# Side-chain swaps in a nanobody against a PilZ domain-containing protein

Target, a PilZ domain-containing protein from Betaproteobacteria: MVNYNKDIPAKMMALQLKDPTLLYNCYMPFLEHGGLFVPTEDVFSLGEDILLAVEIADYPKRFLPTKVVWINPARTSAHRPKGVGLAFSEHESCLQAKTLIEGELGPKLRSDRVTFTL

Starting nanobody (VHH): ELQLVESGGGLVQAGGSLTVSCAASGRTFSNYFMAWSRQAPGKERELVAGIWPNGPWYYADTVKGRFTISRDNAKNTLYLQMNSLKPEDTAMYYCAAAERLRGSPNIYRLYWGQGTQVTVSG

Folding the sequences together gives this model.
């Protein structure tokens, strides 16, 4: 049975993570498969499927099927913007993105400096 | 408003070629990101190719070198040329257009067509 409305993302988000500081701030390594926080003023629901169009460092643009797992509903400081946390899955595109991001972050992956999420 | 209608699907033998088309109406899509996705029975939908107004931007690894996305702004039409088709390419192929949400620099509403079936036998 093909049902496009429930399993089909209604939204795409674009995110450019060429700046290493921005990449560090957005990456959520504590999720099972990794994830990215995207600053945004728009409203989302937990569990919503989002097609994420992302540029990581100088690598070609890629498209990641993600899911909203966290919502920061209001800016709490200059370093805690409003936005959504998007969980990666075990989809091959997400596995590749996780590998690329963690390679780019290198030692920063284990830093205790605050990010946009923790 | 913006409507997307796919056509050109059908039955083709492995190794063959096929072009699917997506006609857009209601407004000009020349400034939109457009894409093709596909969904095989029992599988998740996957994005296979994407194109910005300035040219092709994305191909999934499973179709690189075999599929070519293109657009004809004068005809308001998106194309996917599929060569060297394999049984694994059997799927419903969907056209997508991304309209930027008003007031947002980076969020798009996705419009999807109803799809055109491509079946690769042999």
């Amino acid at each position: 049975m093909v049902n496009y409305n429930k399993d089909i993302p209604a939204k795409m988000m674009a995110l450019q993570l060429k700046d290493p500081t921005l990449l560090y701030n957005c990456y959520m390594p504590f999720l099972e498969h990794g994830g990215l926080f995207v600053p945004t003023e728009d409203v989302f629901s937990l569990g919503e499927d989002i097609l994420l169009a992302v540029e990581i460092a100088d690598y070609p643009k890629r498209f990641l099927p993600t899911k909203v797992v966290w919502i920061n509903p209001a800016r709490t400081s200059a370093h805690r913007p409003k936005g959504v946390g998007l969980a990666f899955s075990e989809h091959e595109s997400c596995l590749q993105a996780k590998t690329l991001i963690e390679g780019e972050l290198g030692p920063k992956l284990r830093s205790d400096r605050v990010t946009f999420t923790l | 408003e913006l409507q997307l209608v796919e056509s050109g699907g059908g039955l083709v033998q492995a190794g063959g070629s096929l072009t699917v088309s997506c006609a857009a109406s209601g407004r000009t899509f020349s400034n939109y990101f457009m894409a093709w996705s596909r969904q095989a029975p029992g599988k998740e939908r996957e994005l296979v190719a994407g194109i910005w107004p300035n040219g092709p931007w994305y191909y999934a690894d499973t179709v690189k070198g075999r599929f070519t996305i293109s657009r004809d702004n004068a005809k308001n039409t998106l194309y996917l040329q599929m060569n060297s088709l394999k049984p694994e390419d059997t799927a419903m192929y969907y056209c997508a257009a991304a309209e930027r949400l008003r007031g947002s620099p980076n969020i798009y509403r996705l419009y999807w067509g109803q799809g055109t079936q491509v079946t690769v036998s042999g």

The binder's CDR3 runs along target residues P9 to A14, making backbone hydrogen bonds, and reaches target loop residues D42 and F44. CDR1, CDR2 and framework L47 gather around target F63, while framework R45 and W112 meet target I8.

All complexes are modeled and all binding outcomes are predictions, with nothing measured. Numbering is sequential along each chain and follows no antibody scheme. Every swap is in the binder, and each mutant is built from and compared with the current lead, initially the starting nanobody.

## N106I+Y108G

In CDR3, N106 hydrogen-bonds to the backbone of target A14, and Y108 pairs its backbone with target M12. For N106->I+Y108->G, predicted affinity falls sharply. No reliable pose emerges. Losing a polar side chain and adding a flexible glycine may both unsettle the pairing.

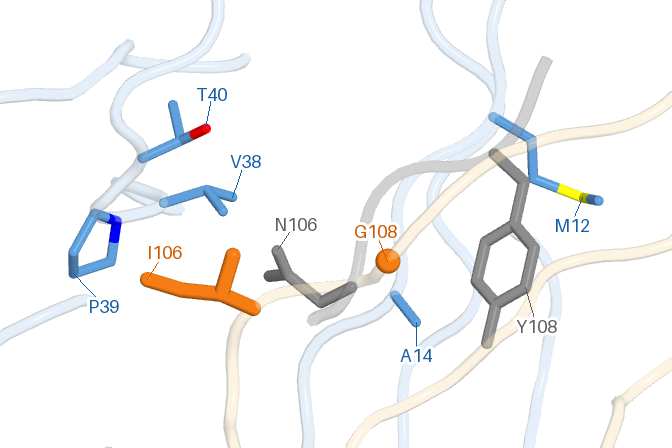
N106->I+Y108->G near target M12, A14 and P39, with old side chains gray, new ones orange and target residues blue. In every panel, a dashed line is a polar contact in that particular model; only those that persist from model to model count as bonds in the text.

## F33P+W57T

F33 in CDR1 rests on target M12 and F63, and W57 in CDR2 on target K61 and F63. After F33->P+W57->T, the binder is predicted to hold on about as tightly as the current lead, which stays. P33 keeps only M12, T57 makes no lasting contact, and the pose shifts, bringing binder W52 against target K61.

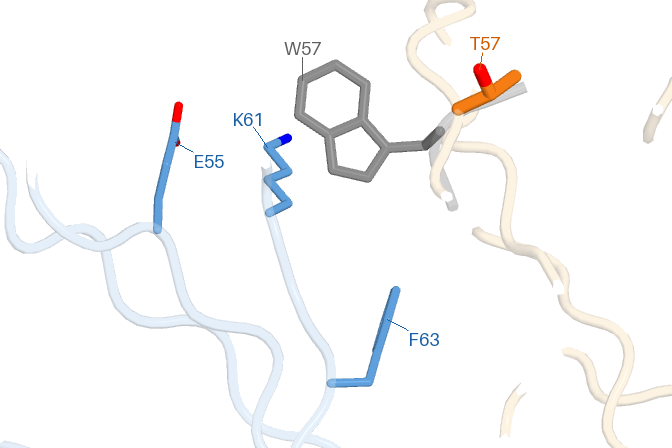
W57->T near target E55, K61 and F63.

## W57T

W57->T alone removes the indole lying against target K61 and F63. The computed effect is strongly favorable, and this mutant becomes the current lead. T57 has no stable partner, so the contacts do not explain the gain, though the bulky ring may have crowded the site. By comparison, F33->P appears to cancel this benefit in the preceding pair.

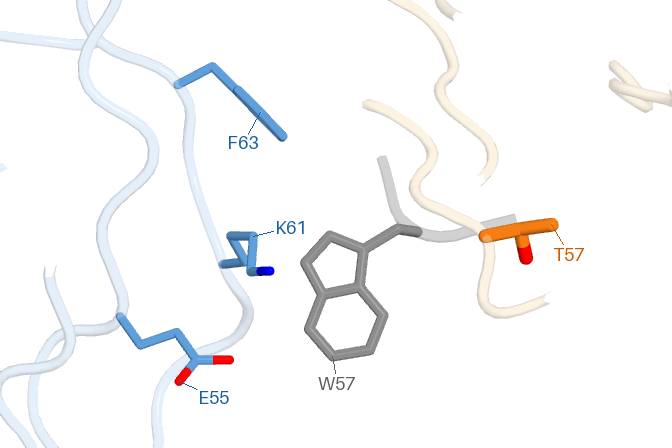
W57->T beside target E55, K61 and F63.

## N106M+L110P

N106 pairs with target A14, while L110, also in CDR3, bonds to the backbone of target A10 and touches target P9 through M12 and L51. N106->M+L110->P is a large predicted regression. The model cannot place the binder with confidence. Proline lacks a backbone NH and could interrupt pairing, although methionine may contribute.

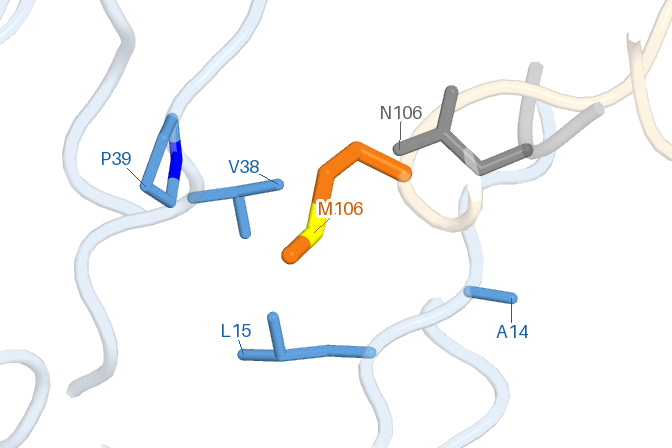
N106->M near target A14, V38 and P39.

## N106T

N106->T puts a beta-branched residue at the position paired with target A14. Predicted affinity drops steeply. T106 touches target T40 and loses A14, backbone hydrogen bond included. Branching close to the main chain may disturb the geometry that this bond needs.

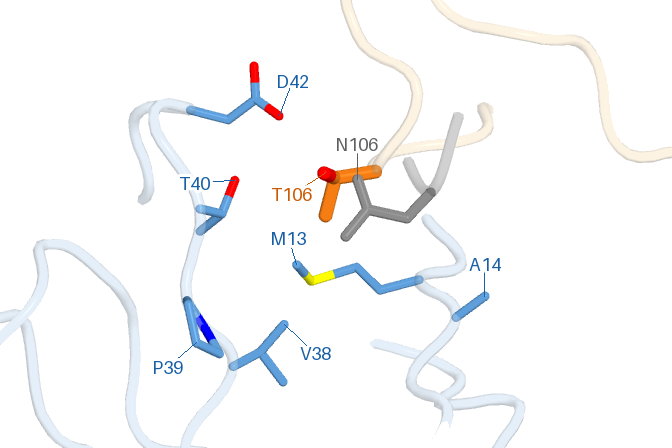
N106->T near target A14, P39 and T40.

## F33Y+I107L

F33 contacts target M12 and F63, and I107 in CDR3 sits among target M13, D42 and F44. After F33->Y+I107->L, the modeled hold is looser than the current lead's. Both positions keep their partners, and L107 adds target K11. The extra hydroxyl or the altered branching may fit less well, but the contacts single out neither.

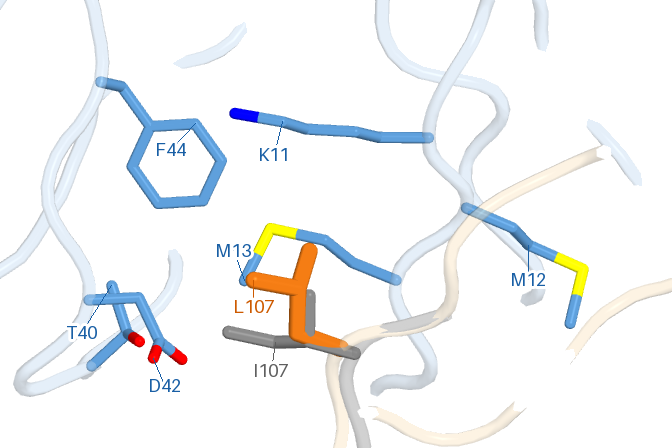
I107->L among target K11, M13, D42 and F44.

## Y58H+A98I

Y58 in CDR2 leans on target F63, and A98 in CDR3 just grazes target M12. The prediction for Y58->H+A98->I is strongly unfavorable. No dependable complex results. Histidine offers a smaller, more polar ring and isoleucine needs more room, so either could be responsible.

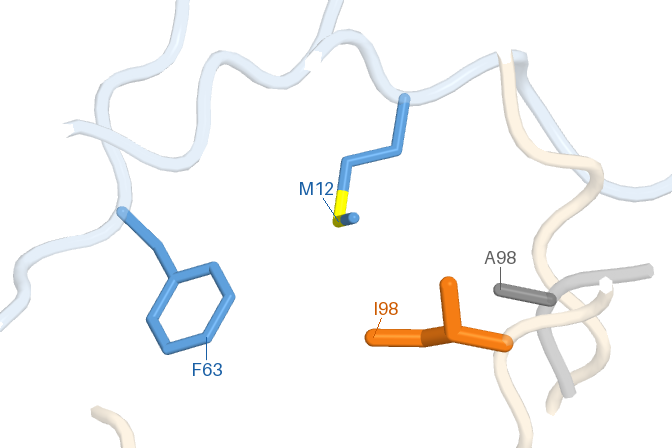
A98->I near target M12 and F63.

## Y58L

Y58->L replaces the ring against target F63 with an aliphatic side chain. The result is a large computed step back. L58 still reaches F63 and adds target K61, while binder W112 loses its packing against target P9. Hydrophobic contact alone seems insufficient here, and a flat ring may suit F63 better.

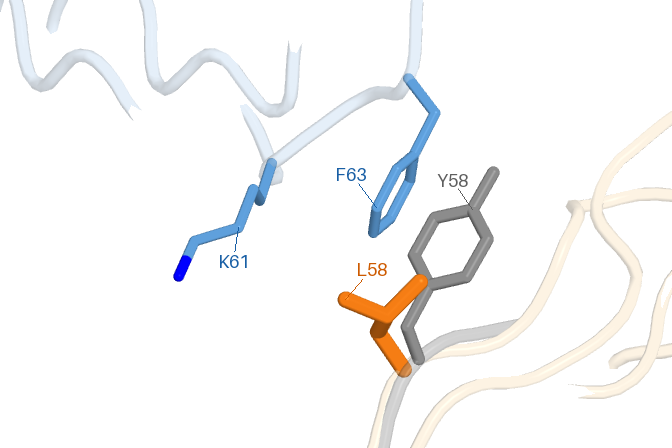
Y58->L beside target K61 and F63.

## W52I

W52 in CDR2 only brushes target M12 and K61. For W52->I, expected affinity falls far below the current lead's. The binder's placement becomes uncertain. Such light contacts do not explain the loss, but the indole may support the neighboring binder loops.

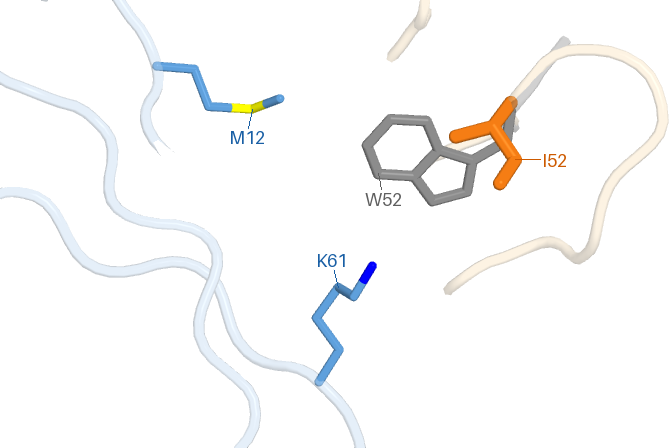
W52->I laid onto the earlier design's pose, near target M12 and K61.

## P56D+I107V

P56 in CDR2 has no persistent target contact, and I107 nestles against target M13, D42 and F44. After P56->D+I107->V, the binder is predicted to hold on more tightly, and both swaps carry forward. V107 keeps the same partners, and D56 has no steady one. Valine may fit more comfortably, or aspartate may complement target K61 at a distance; their contributions are not separated.

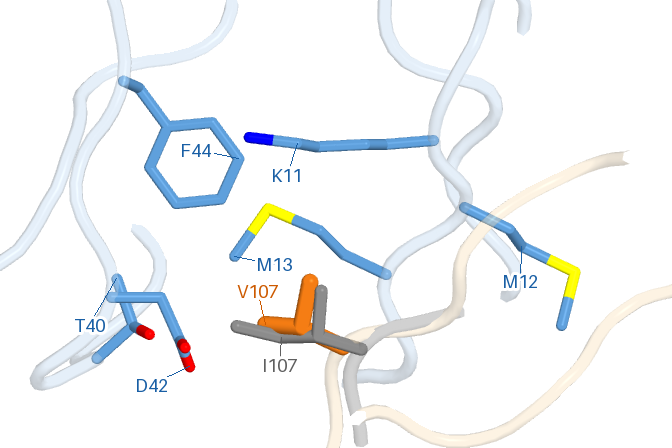
I107->V among target M13, D42 and F44.

## Y58D+N106Y

Y58 touches target F63, and N106 bonds to target A14 through both main chain and side chain. The computed call on Y58->D+N106->Y is unfavorable. D58 contacts target K61 and F63, while Y106 retains only the main-chain bond to A14. Losing the ring at 58 or the amide at 106 plausibly accounts for the decline.

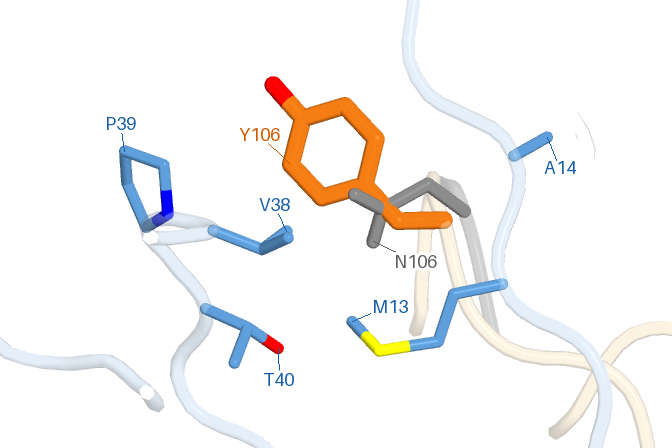
N106->Y near target A14, P39 and T40.

## W52Y+V107N

In the current lead, W52 lies against target K61 and F63, and V107 against target M13, D42 and F44. W52->Y+V107->N is a major predicted setback. Y52 scarcely reaches its partners, and N107 hydrogen-bonds to target T40 and D42 but leaves F44. The new polar bonds apparently do not repay the packing lost across both positions.

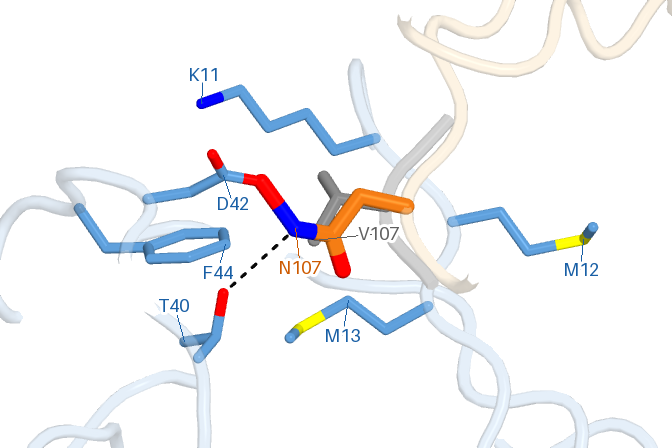
V107->N among target M13, T40, D42 and F44.

## F29I+F33T

In CDR1, F29 has no regular target partner, whereas F33 touches target M12 and F63. For F29->I+F33->T, predicted affinity rises, and the mutant becomes the current lead. I29 stays off the interface, and T33 keeps both partners. Binder D56 gains a salt bridge to target K61, binder Y58 meets target R62, and binder D61 hydrogen-bonds to target Q96, although binder N106 loses its side-chain bond to target A14. A smaller residue at 33 may let this face settle closer, but neither swap is tested alone.

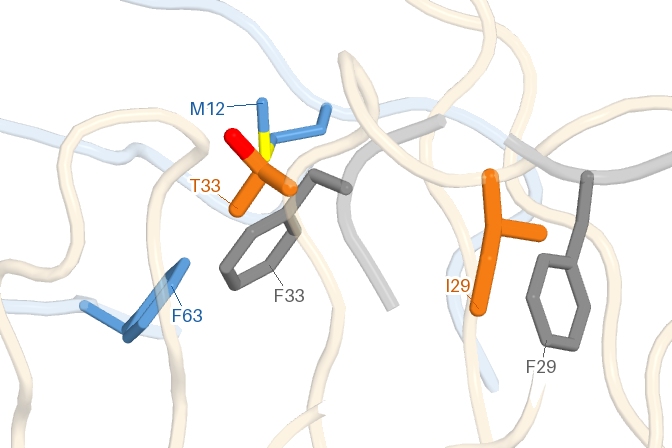
F29->I+F33->T with target M12 and F63.

## D56E+V107Y

D56 forms the salt bridge with target K61, and V107 contacts target M13, D42 and F44. After D56->E+V107->Y, the predicted hold is much looser. E56 preserves the bridge, while Y107 gives up M13 and hydrogen-bonds to target K11. Binder T33 and L47 lose target M12 and L51, respectively, suggesting that added bulk displaces the binder.

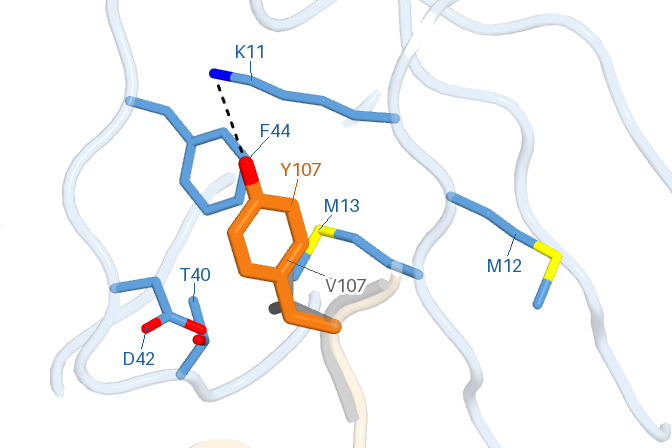
V107->Y among target K11, M13, D42 and F44.

## V107Y+Y108F

V107 occupies the same site by target M13, and Y108 pairs with target M12. The modeled effect of V107->Y+Y108->F is strongly unfavorable. F108 preserves the M12 contacts, while Y107 again trades M13 for target K11. Binder D61 also approaches the like-charged target E92. An oversized residue at 107 is the likeliest shared cause in this mutant and the previous one, though it is never isolated.

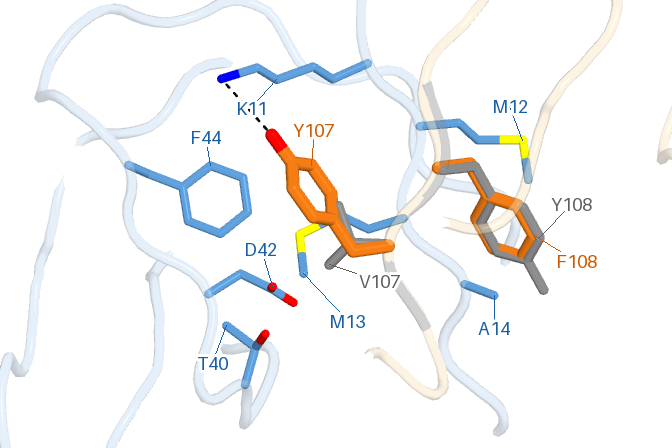
V107->Y+Y108->F near target K11, M12, M13 and F44.

## L110P

L110 covers target P9 through M12 and L51, and pairs its backbone with target A10. L110->P is a severe predicted regression. No trustworthy pose is found. Proline probably disrupts the backbone pairing while also removing leucine's broad hydrophobic contact.

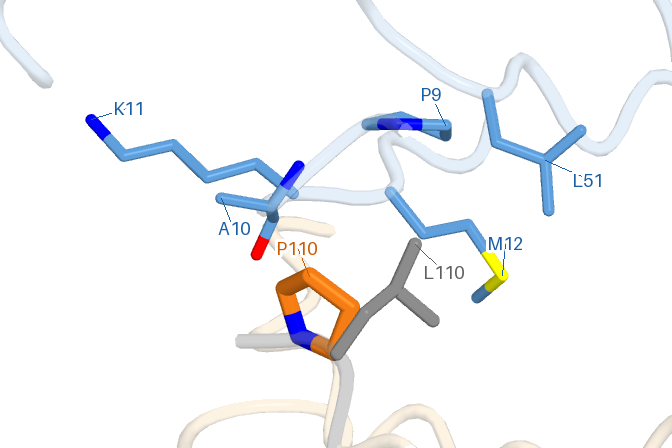
L110->P laid onto the earlier design's pose, near target A10, M12 and L51.

## W52Q+L110Q

W52 rests against target K61 and F63, and L110 spans target P9 through M12 and L51. For W52->Q+L110->Q, computed affinity falls sharply. The binding geometry is unresolved. Polar, flexible glutamine is probably a poor substitute at one or both of these largely nonpolar contacts.

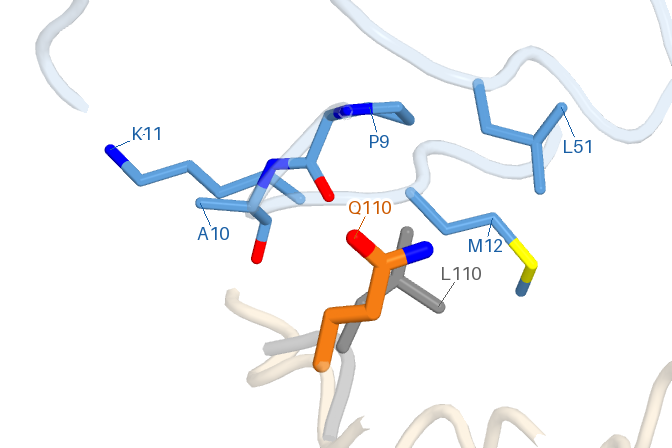
L110->Q laid onto the earlier design's pose, near target P9, M12 and L51.

## F29I+F33T+P56D+W57T+I107V

The best design overall carries F29->I+F33->T+P56->D+W57->T+I107->V. It is predicted to bind far better than the start, and its interface is modeled with confidence.

Final nanobody: ELQLVESGGGLVQAGGSLTVSCAASGRTISNYTMAWSRQAPGKERELVAGIWPNGDTYYADTVKGRFTISRDNAKNTLYLQMNSLKPEDTAMYYCAAAERLRGSPNVYRLYWGQGTQVTVSG

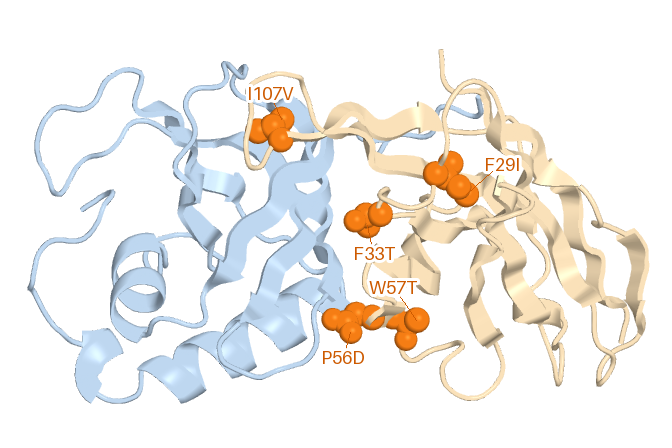
The final complex, with the target pale blue, the binder pale orange and side chains that differ from the start as orange spheres.

## What the target wants from a binder

The predictions favor a CDR3 whose backbone pairs with the target's, through binder N106, Y108 and L110 against target A14, M12 and A10. They favor asparagine at 106, leucine at 110 and a compact hydrophobic residue such as valine at 107, facing target M13 and F44. Binder W112 extends this contact to target I8 and P9.

Around target K61 and F63, the preferred arrangement keeps binder W52 and Y58 aromatic but has the smaller threonine in place of tryptophan at 57. Binder T33 and the salt-bridging D56 also suit this patch, although they, like V107, are supported only by paired swaps.

The predictions argue against proline at binder positions 110 or 33, threonine at 106, aliphatic replacements at 52 or 58, and probably bulky or polar residues at 107. An added contact or hydrogen bond is no assurance of better predicted binding when existing packing or backbone pairing is lost.